The target is the ATP-dependent Clp protease adapter protein ClpS.

Target sequence: MPVHPSSVTTLPPRAAAAAPAPTRRAAPAATPAETAEPDRPWVTIVHNDPVNLMSYVSYVFRSYFGFTEARAEQLMLDVHNKGRAVVSNGTREEMERDVQAMHGYGLWATLSQDR

Starting nanobody, numbered sequentially along the chain: QLQLVESGGGLVQAGGSMRLSCAASGTGSIYSAGWHRQAPGKQRELVAKIRGDITGYDDSVKGRFTISRDNTKNTVYLQMNSLKVEDTAVYYCAATTNELGPFSYWGQGTQVTVSS

In silico complex, binder last:
Amino acid sequence: MPVHPSSVTTLPPRAAAAAPAPTRRAAPAATPAETAEPDRPWVTIVHNDPVNLMSYVSYVFRSYFGFTEARAEQLMLDVHNKGRAVVSNGTREEMERDVQAMHGYGLWATLSQDR
Amino acid sequence: QLQLVESGGGLVQAGGSMRLSCAASGTGSIYSAGWHRQAPGKQRELVAKIRGDITGYDDSVKGRFTISRDNTKNTVYLQMNSLKVEDTAVYYCAATTNELGPFSYWGQGTQVTVSS
């Protein structure tokens, strides 16, 4: 837990300090220690929404996933024109992390199992 | 520099309604704000966001939840109607003060518990 340090103030720091922007870690491969049936591949899908500007979506794709400008723009156009784009694939835990990061950037994202 | 404090959570029966408030204080203007929630054993997820007069919602809450903002009180609201047990979570208010970047300022959360 956060210990509420009572050293300098009577209250803990509130959310006044800006949180750092999330960055993606390298996606690990599925481990060989998984038992009888490894998890099926999972994907992170970003959906179109009325709030975000197209330039912002492209920025997030470059900043979080490290895509080239051309790739980020292609994915952003898929979001805008097709309503969604798959932006990542991996284990369930990896994709849950990516979805959470997208929500932190204010994008709509969901987890799905690739078939 | 921006401080967010949530209020309005508590216990409610399924089918009921509840209004959450997020009071912003300190320096800086909210550019956009959102409500996230974290259910037990799950990741925090975005459920509603607002920028100016434009709003957006996760499909799971669309039609039931309404985000709004009162600039005179520097407060963001989440009206939650037709509550379901699966809406049980800690709800967090989040905001950014600029056009680029993630939600940088977060409240400490308020518990919402929906009982059947």
């Amino acid at each position: 837990m956060p210990v509420h340090p009572s050293s300098v103030t009577t209250l803990p720091p509130r959310a006044a300090a800006a949180a750092p922007a999330p960055t993606r870690r390298a996606a690990p491969a599925a481990t060989p220690a998984e038992t009888a049936e490894p998890d099926r591949p999972w994907v992170t899908i970003v959906h179109n929404d009325p709030v975000n500007l197209m330039s912002y979506v492209s920025y997030v794709f470059r900043s979080y996933f490290g895509f080239t400008e051309a790739r980020a723009e292609q994915l952003m156009l898929d979001v805008h024109n097709k309503g969604r784009a798959v932006v990542s694939n991996g284990t369930r835990e990896e994709m849950e992390r990516d979805v959470q990061a997208m929500h932190g950037y204010g994008l709509w994202a969901t987890l799905s199992q690739d078939r | 520099q921006l401080q967010l404090v949530e209020s309005g959570g508590g216990l409610v029966q399924a089918g009921g309604s509840m209004r959450l408030s997020c009071a912003a204080s300190g320096t800086g203007s909210i550019y956009s704000a959102g409500w996230h929630r974290q259910a037990p054993g799950k990741q925090r997820e975005l459920v509603a966001k607002i920028r100016g007069d434009i709003t957006g919602y996760d499909d799971s809450v669309k039609g039931r939840f309404t985000i709004s903002r009162d600039n005179t009180k520097n407060t963001v609201y989440l009206q939650m109607n037709s509550l379901k047990v699966e809406d049980t979570a800690v709800y967090y208010c989040a905001a950014t003060t600029n056009e680029l970047g993630p939600f940088s300022y977060w409240g400490q959360g308020t518990q919402v518990t929906v009982s059947s």

All structures and effects described here come from computed predictions of the interface, not from measurements.

The first trial makes two substitutions in the binder's CDR2, K49F and I54F, and is predicted to impair binding severely. In the starting design, K49 forms a salt bridge with target D49, hydrogen bonds to the backbone of target G106 and lies against V51 and W108, while binder I54 rests on target P50 and V51. Phenylalanine can make neither polar link and needs more room. The variant cannot be placed reliably, so the cause is uncertain, and the starting design remains the parent.

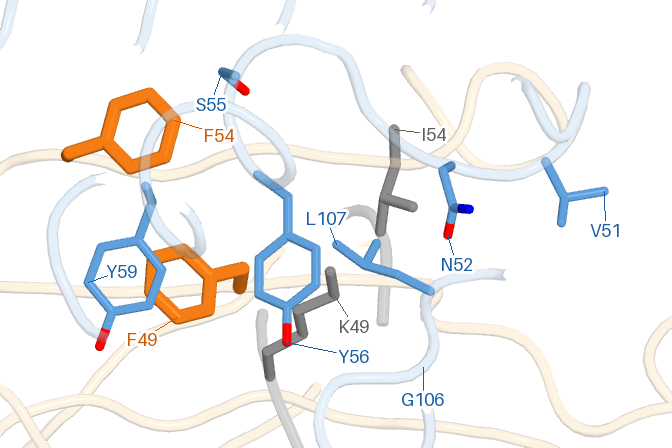
K49F and I54F near target V51, Y56 and G106, with old side chains in gray, new ones in orange and target residues in blue. Here and below, any dashes link polar atoms that lie close in one sampled model; a bond that most other predictions lack is treated as absent in the text.

Pairing I54F with D58M, also in CDR2, is predicted to improve binding greatly. F54 leans on target V51, though no longer on P50, and M58 keeps the aspartate's contact with target W108. A flexible, nonpolar methionine plausibly suits that indole ring better than a carboxylate does, but neither substitution is tested alone. Since I54F is acceptable here, K49F looks like the problem in the first trial. This variant becomes the parent.

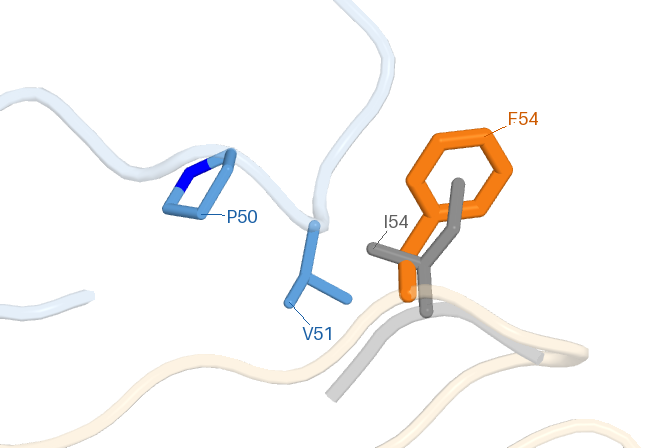
I54F beside target P50 and V51.

Next come G56M in CDR2 and E99Q in CDR3, a pair the calculation strongly disfavors. Binder G56 sits at the edge of target P50, V51 and W108, and E99 only grazes target Y56. Methionine may crowd a space that glycine leaves open, although there is no dependable model of the complex to check this against.

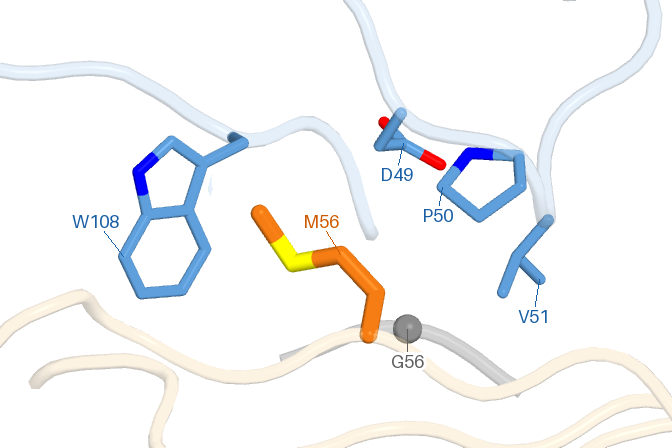
G56M with target D49, P50, V51 and W108.

The CDR3 substitutions T97D and N98D leave predicted binding about the same. Neither position has a consistent contact with the target before or after, which may be why the added negative charge matters little. Binder L100 loses its packing against target Y56 at no evident cost. The parent is kept.

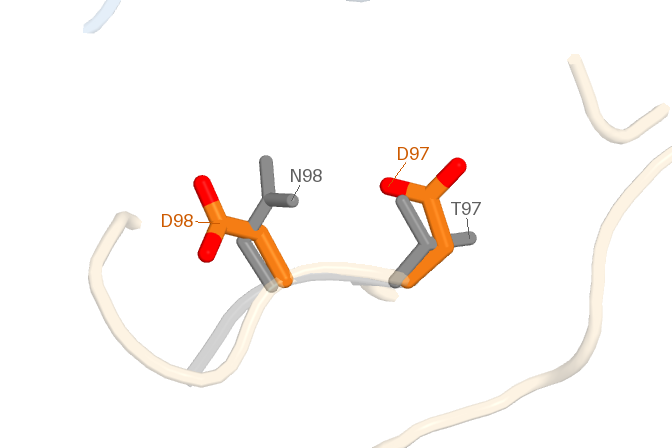
T97D and N98D, with the old binder laid onto the new pose and no target residue close enough to draw.

Combining R51A and G56N in CDR2 is predicted to weaken binding. Alanine gives up the arginine's hydrogen bond to the backbone of target V51 and scarcely reaches that residue. N56 gains a hydrogen bond to target D49 and packs against D49 and W108. Those additions may fail to repay the loss of arginine, or replacing glycine may carry its own cost.

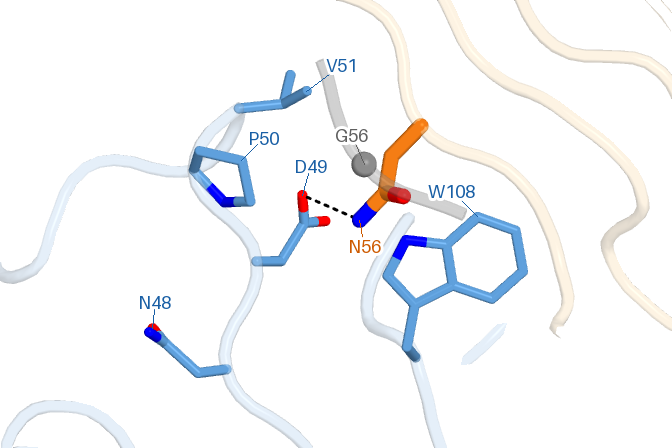
G56N among target N48, D49, P50, V51 and W108.

R51L with the CDR3 substitution L100P is heavily disfavored by the calculation. Leucine at 51 packs against target V51 but cannot hydrogen bond to its backbone. Binder L100 spans Y56 and Y59 on a target helix, whereas proline reaches only Y56 and also restricts the loop's backbone. Either change could account for the result.

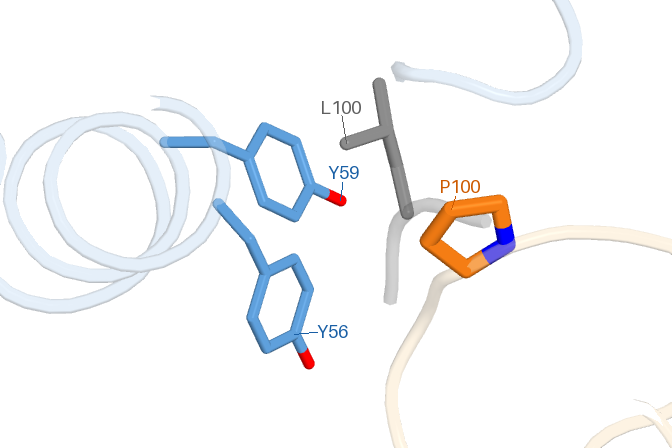
L100P next to target Y56 and Y59.

A trial of Y57M in CDR2 and E99Y in CDR3 is predicted to impair binding. Position 57 only brushes target W108 with either side chain. Y99 adds a hydrogen bond to target S55, while binder K49 stops packing against target G106. The new bond at the edge may be worth less than the disturbed fit nearby.

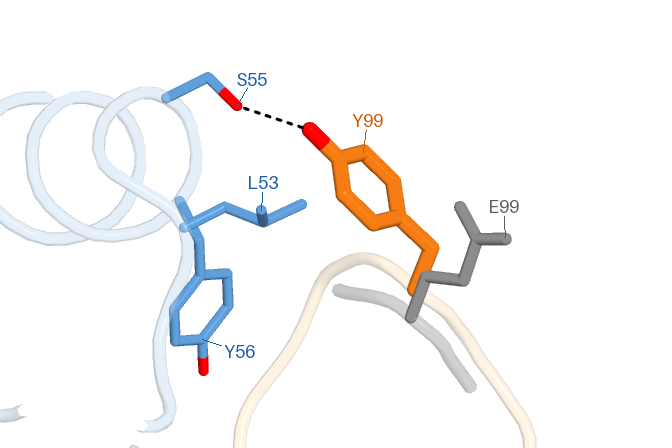
E99Y near target L53, S55 and Y56.

Y57F together with P102Q is predicted to weaken binding sharply. F57 stays marginal to target W108, and Q102 in CDR3 still lies against target Y105, but binder L100 loses its contact with target Y56. That loss also accompanies the neutral T97D and N98D pair, so it explains little. Proline may be holding CDR3 in a useful shape.

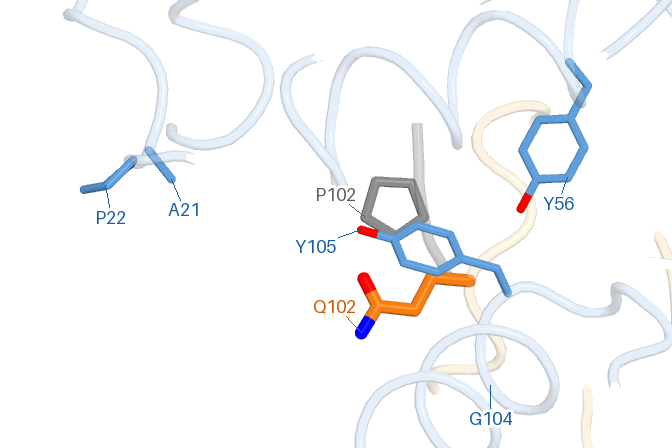
P102Q with target A21, P22, Y56, G104 and Y105.

G101W and Y105S, both in the binder's CDR3, are strongly disfavored by the calculation. In the parent, the backbone of G101 hydrogen bonds to target Y56, while the binder's own Y105 has no lasting contact. The variant finds no convincing placement. A large indole at a closely approaching glycine is the more obvious suspect, though the tyrosine could matter to the nanobody's own structure.

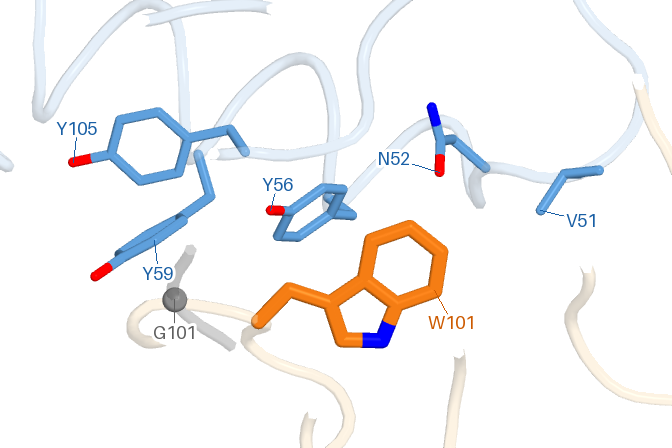
G101W among target V51, N52, Y56, Y59 and Y105.

With Y57W and P102M, binding is predicted to weaken greatly. W57 remains at the fringe of target W108, and M102 extends from target Y105 to A21 and G104. The binder shifts, bringing its Q43 against target Q100 and its R51 against target V51, while L100 leaves target Y56. A poor result despite added contacts again suggests that proline's shape matters.

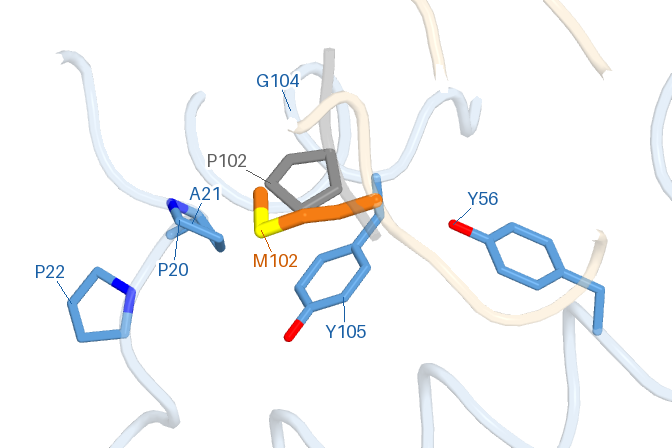
P102M near target A21, Y56, G104 and Y105.

The CDR3 pair N98D and S104A is predicted to strengthen binding. Neither position holds a steady contact in the parent or the variant, so the contacts do not explain the gain. N98D was part of a neutral pair earlier, but T97D could have masked its effect, so S104A cannot take sole credit. Both substitutions join I54F and D58M in the new parent.

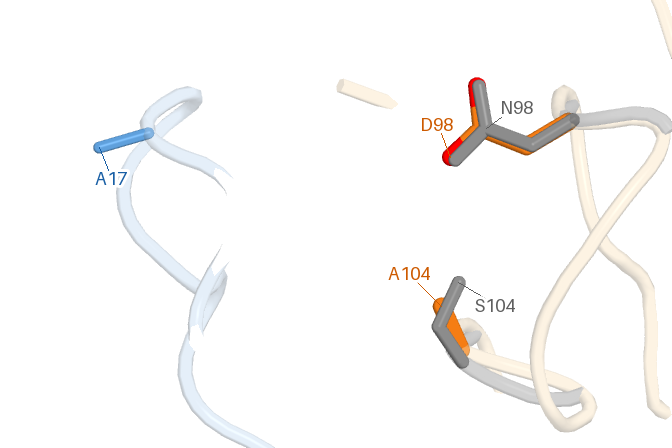
S104A and N98D, shown with target A17.

F54P in CDR2 and G101S in CDR3 are predicted to impair binding substantially. P54 touches target P50 as well as V51, and S101 preserves the backbone hydrogen bond to target Y56. Binder H36 trades packing against target H103 for a hydrogen bond to its backbone, and binder A104 picks up target A18 and A19. These contacts offer no clear explanation; adding a proline or removing a glycine may strain the loops.

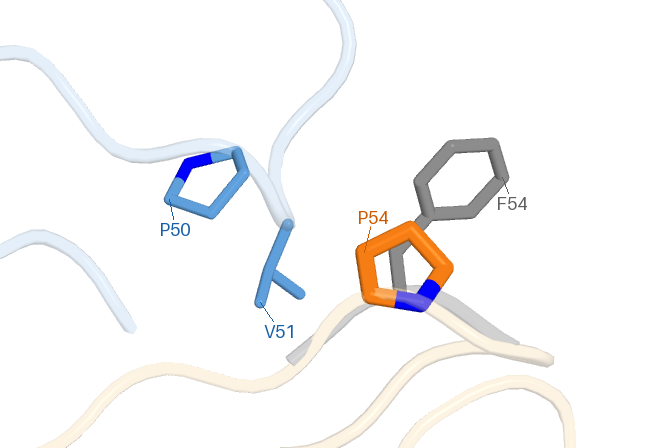
F54P beside target P50 and V51.

R51F and Y57I make essentially no difference to predicted binding. The binder shifts, and F51 exchanges the arginine's hydrogen bond to target V51 and contact with L53 for packing against target V51, Y56 and G106. The ring may compensate in a way that alanine and leucine cannot. I57 still just skims target W108, and the parent stays.

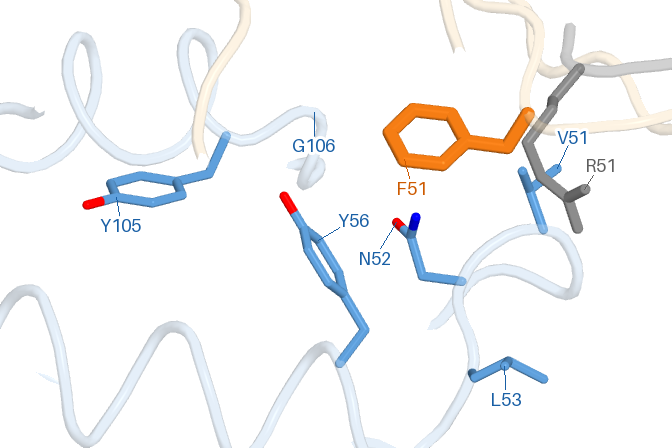
R51F among target V51, L53, Y56 and G106.

The calculation is indifferent to K49I with T55V, both in CDR2. Isoleucine keeps the packing against target V51 and G106 but loses the salt bridge to D49, the hydrogen bond to G106 and the contact with W108. V55, like threonine, hardly meets target P50 and V51, and binder R51 slips off target L53. The salt bridge thus appears dispensable, perhaps because burying a charge costs about what it returns. Neither substitution is carried forward.

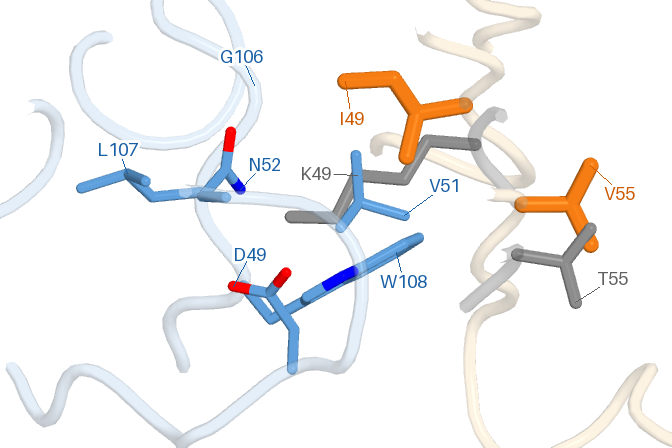
K49I and T55V with target D49, V51, G106 and W108.

K49Y with G56R is predicted to weaken binding drastically. Of the lysine's partners, Y49 retains only target W108. R56 also lies on W108 and hydrogen bonds to the backbone of target N48. The binder moves: its F54 gains target P50, but its L46, R51 and L100 lose packing against target G106, L53 and Y59, respectively. The larger side chains seem to push it out of its seat.

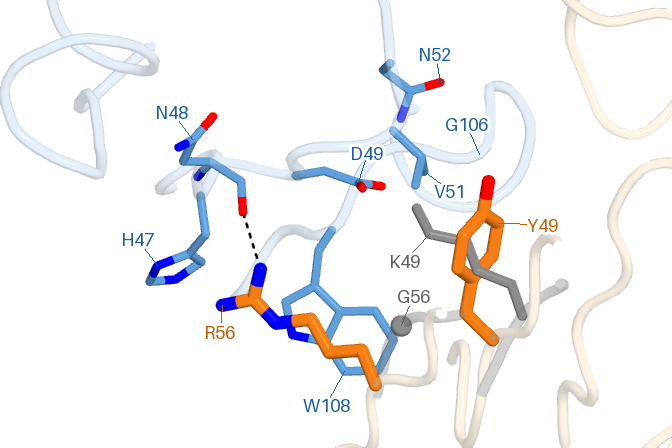
K49Y and G56R near target N48, D49, G106 and W108.

K49Y with G56Y is also strongly disfavored by the calculation. No trustworthy arrangement emerges in place of the lysine's network around target D49, V51, G106 and W108. Every variant with a ring at binder position 49, or any side chain at 56, has fared poorly. That suggests limited room, though each carries a second substitution.

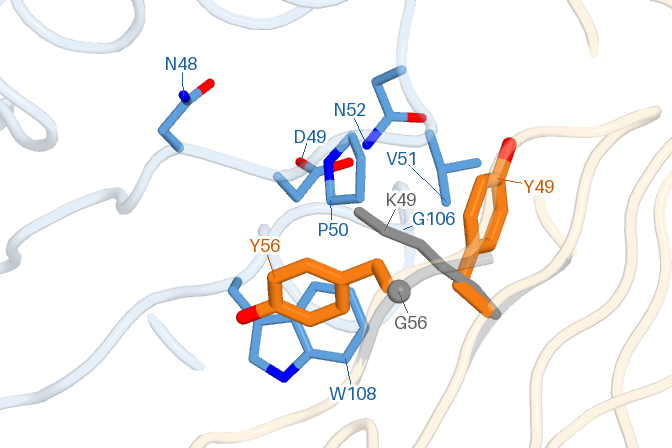
K49Y and G56Y laid onto the parent's pose, near target D49, V51, G106 and W108.

T55F in CDR2 and G101F in CDR3 are predicted to impair binding severely. In the parent, T55 is only just within reach of target P50 and V51, while the G101 backbone bonds to target Y56. The variant has no reliable docked structure, but it fits the pattern of tryptophan and serine at 101, suggesting that this spot needs glycine's small size or backbone freedom.

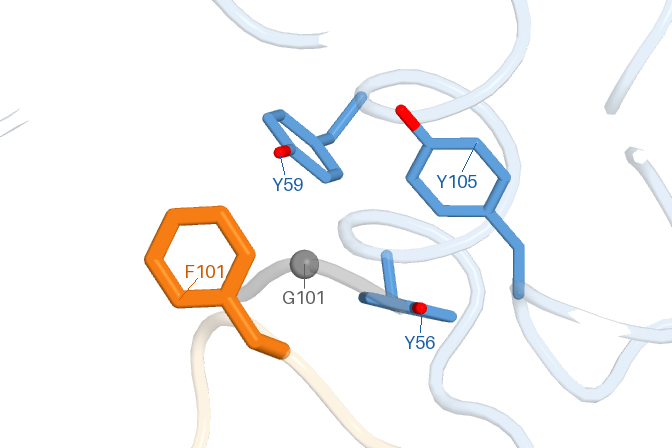
G101F laid onto the parent's pose, beside target Y56, Y59 and Y105.

The best design carries I54F, D58M, N98D and S104A. It is predicted to bind far better than the starting nanobody, and its interface is modelled with confidence.

Final sequence: QLQLVESGGGLVQAGGSMRLSCAASGTGSIYSAGWHRQAPGKQRELVAKIRGDFTGYMDSVKGRFTISRDNTKNTVYLQMNSLKVEDTAVYYCAATTDELGPFAYWGQGTQVTVSS

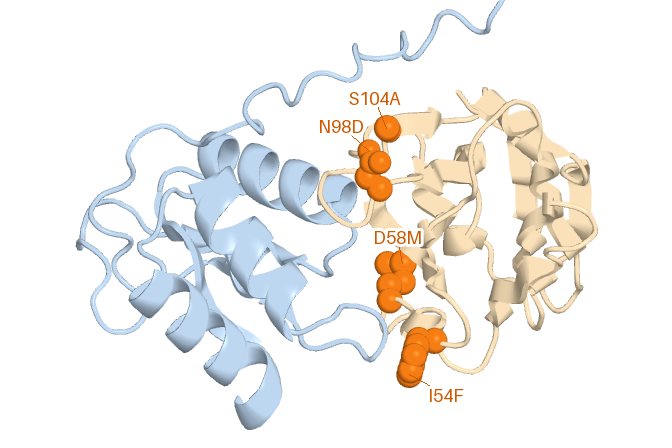
The whole final complex, with the target in pale blue, the binder in pale orange and side chains that differ from the start as orange spheres.

Against ClpS, the predictions favor a binder that covers the target loops at D49 to L53 and G106 to W108, along with the neighboring helices. Backbone hydrogen bonds run through this interface: binder L46 to target H103 and W108, R44 to Q100, G101 to Y56, and F103 to G104. Framework residues H36 and Q43 add packing against target H103 and E96, though no trial varies the framework.

In CDR2, the favored combination is nonpolar, with F54 on target V51 and M58 on target W108. Position 49 accepts lysine or isoleucine against target V51 and G106, and position 51 accepts a hydrogen-bonding arginine or a broadly packing phenylalanine. In CDR3, the predictions favor keeping L100 across target Y56 and Y59, glycine at 101 and P102 against target Y105, with D98 and A104 helping as a pair for reasons the contacts leave open.

Because substitutions come in pairs, the cautions are inferences: avoid aromatic rings at binder position 49, and avoid replacing its G56, G101 or P102, even when a new side chain offers extra contacts.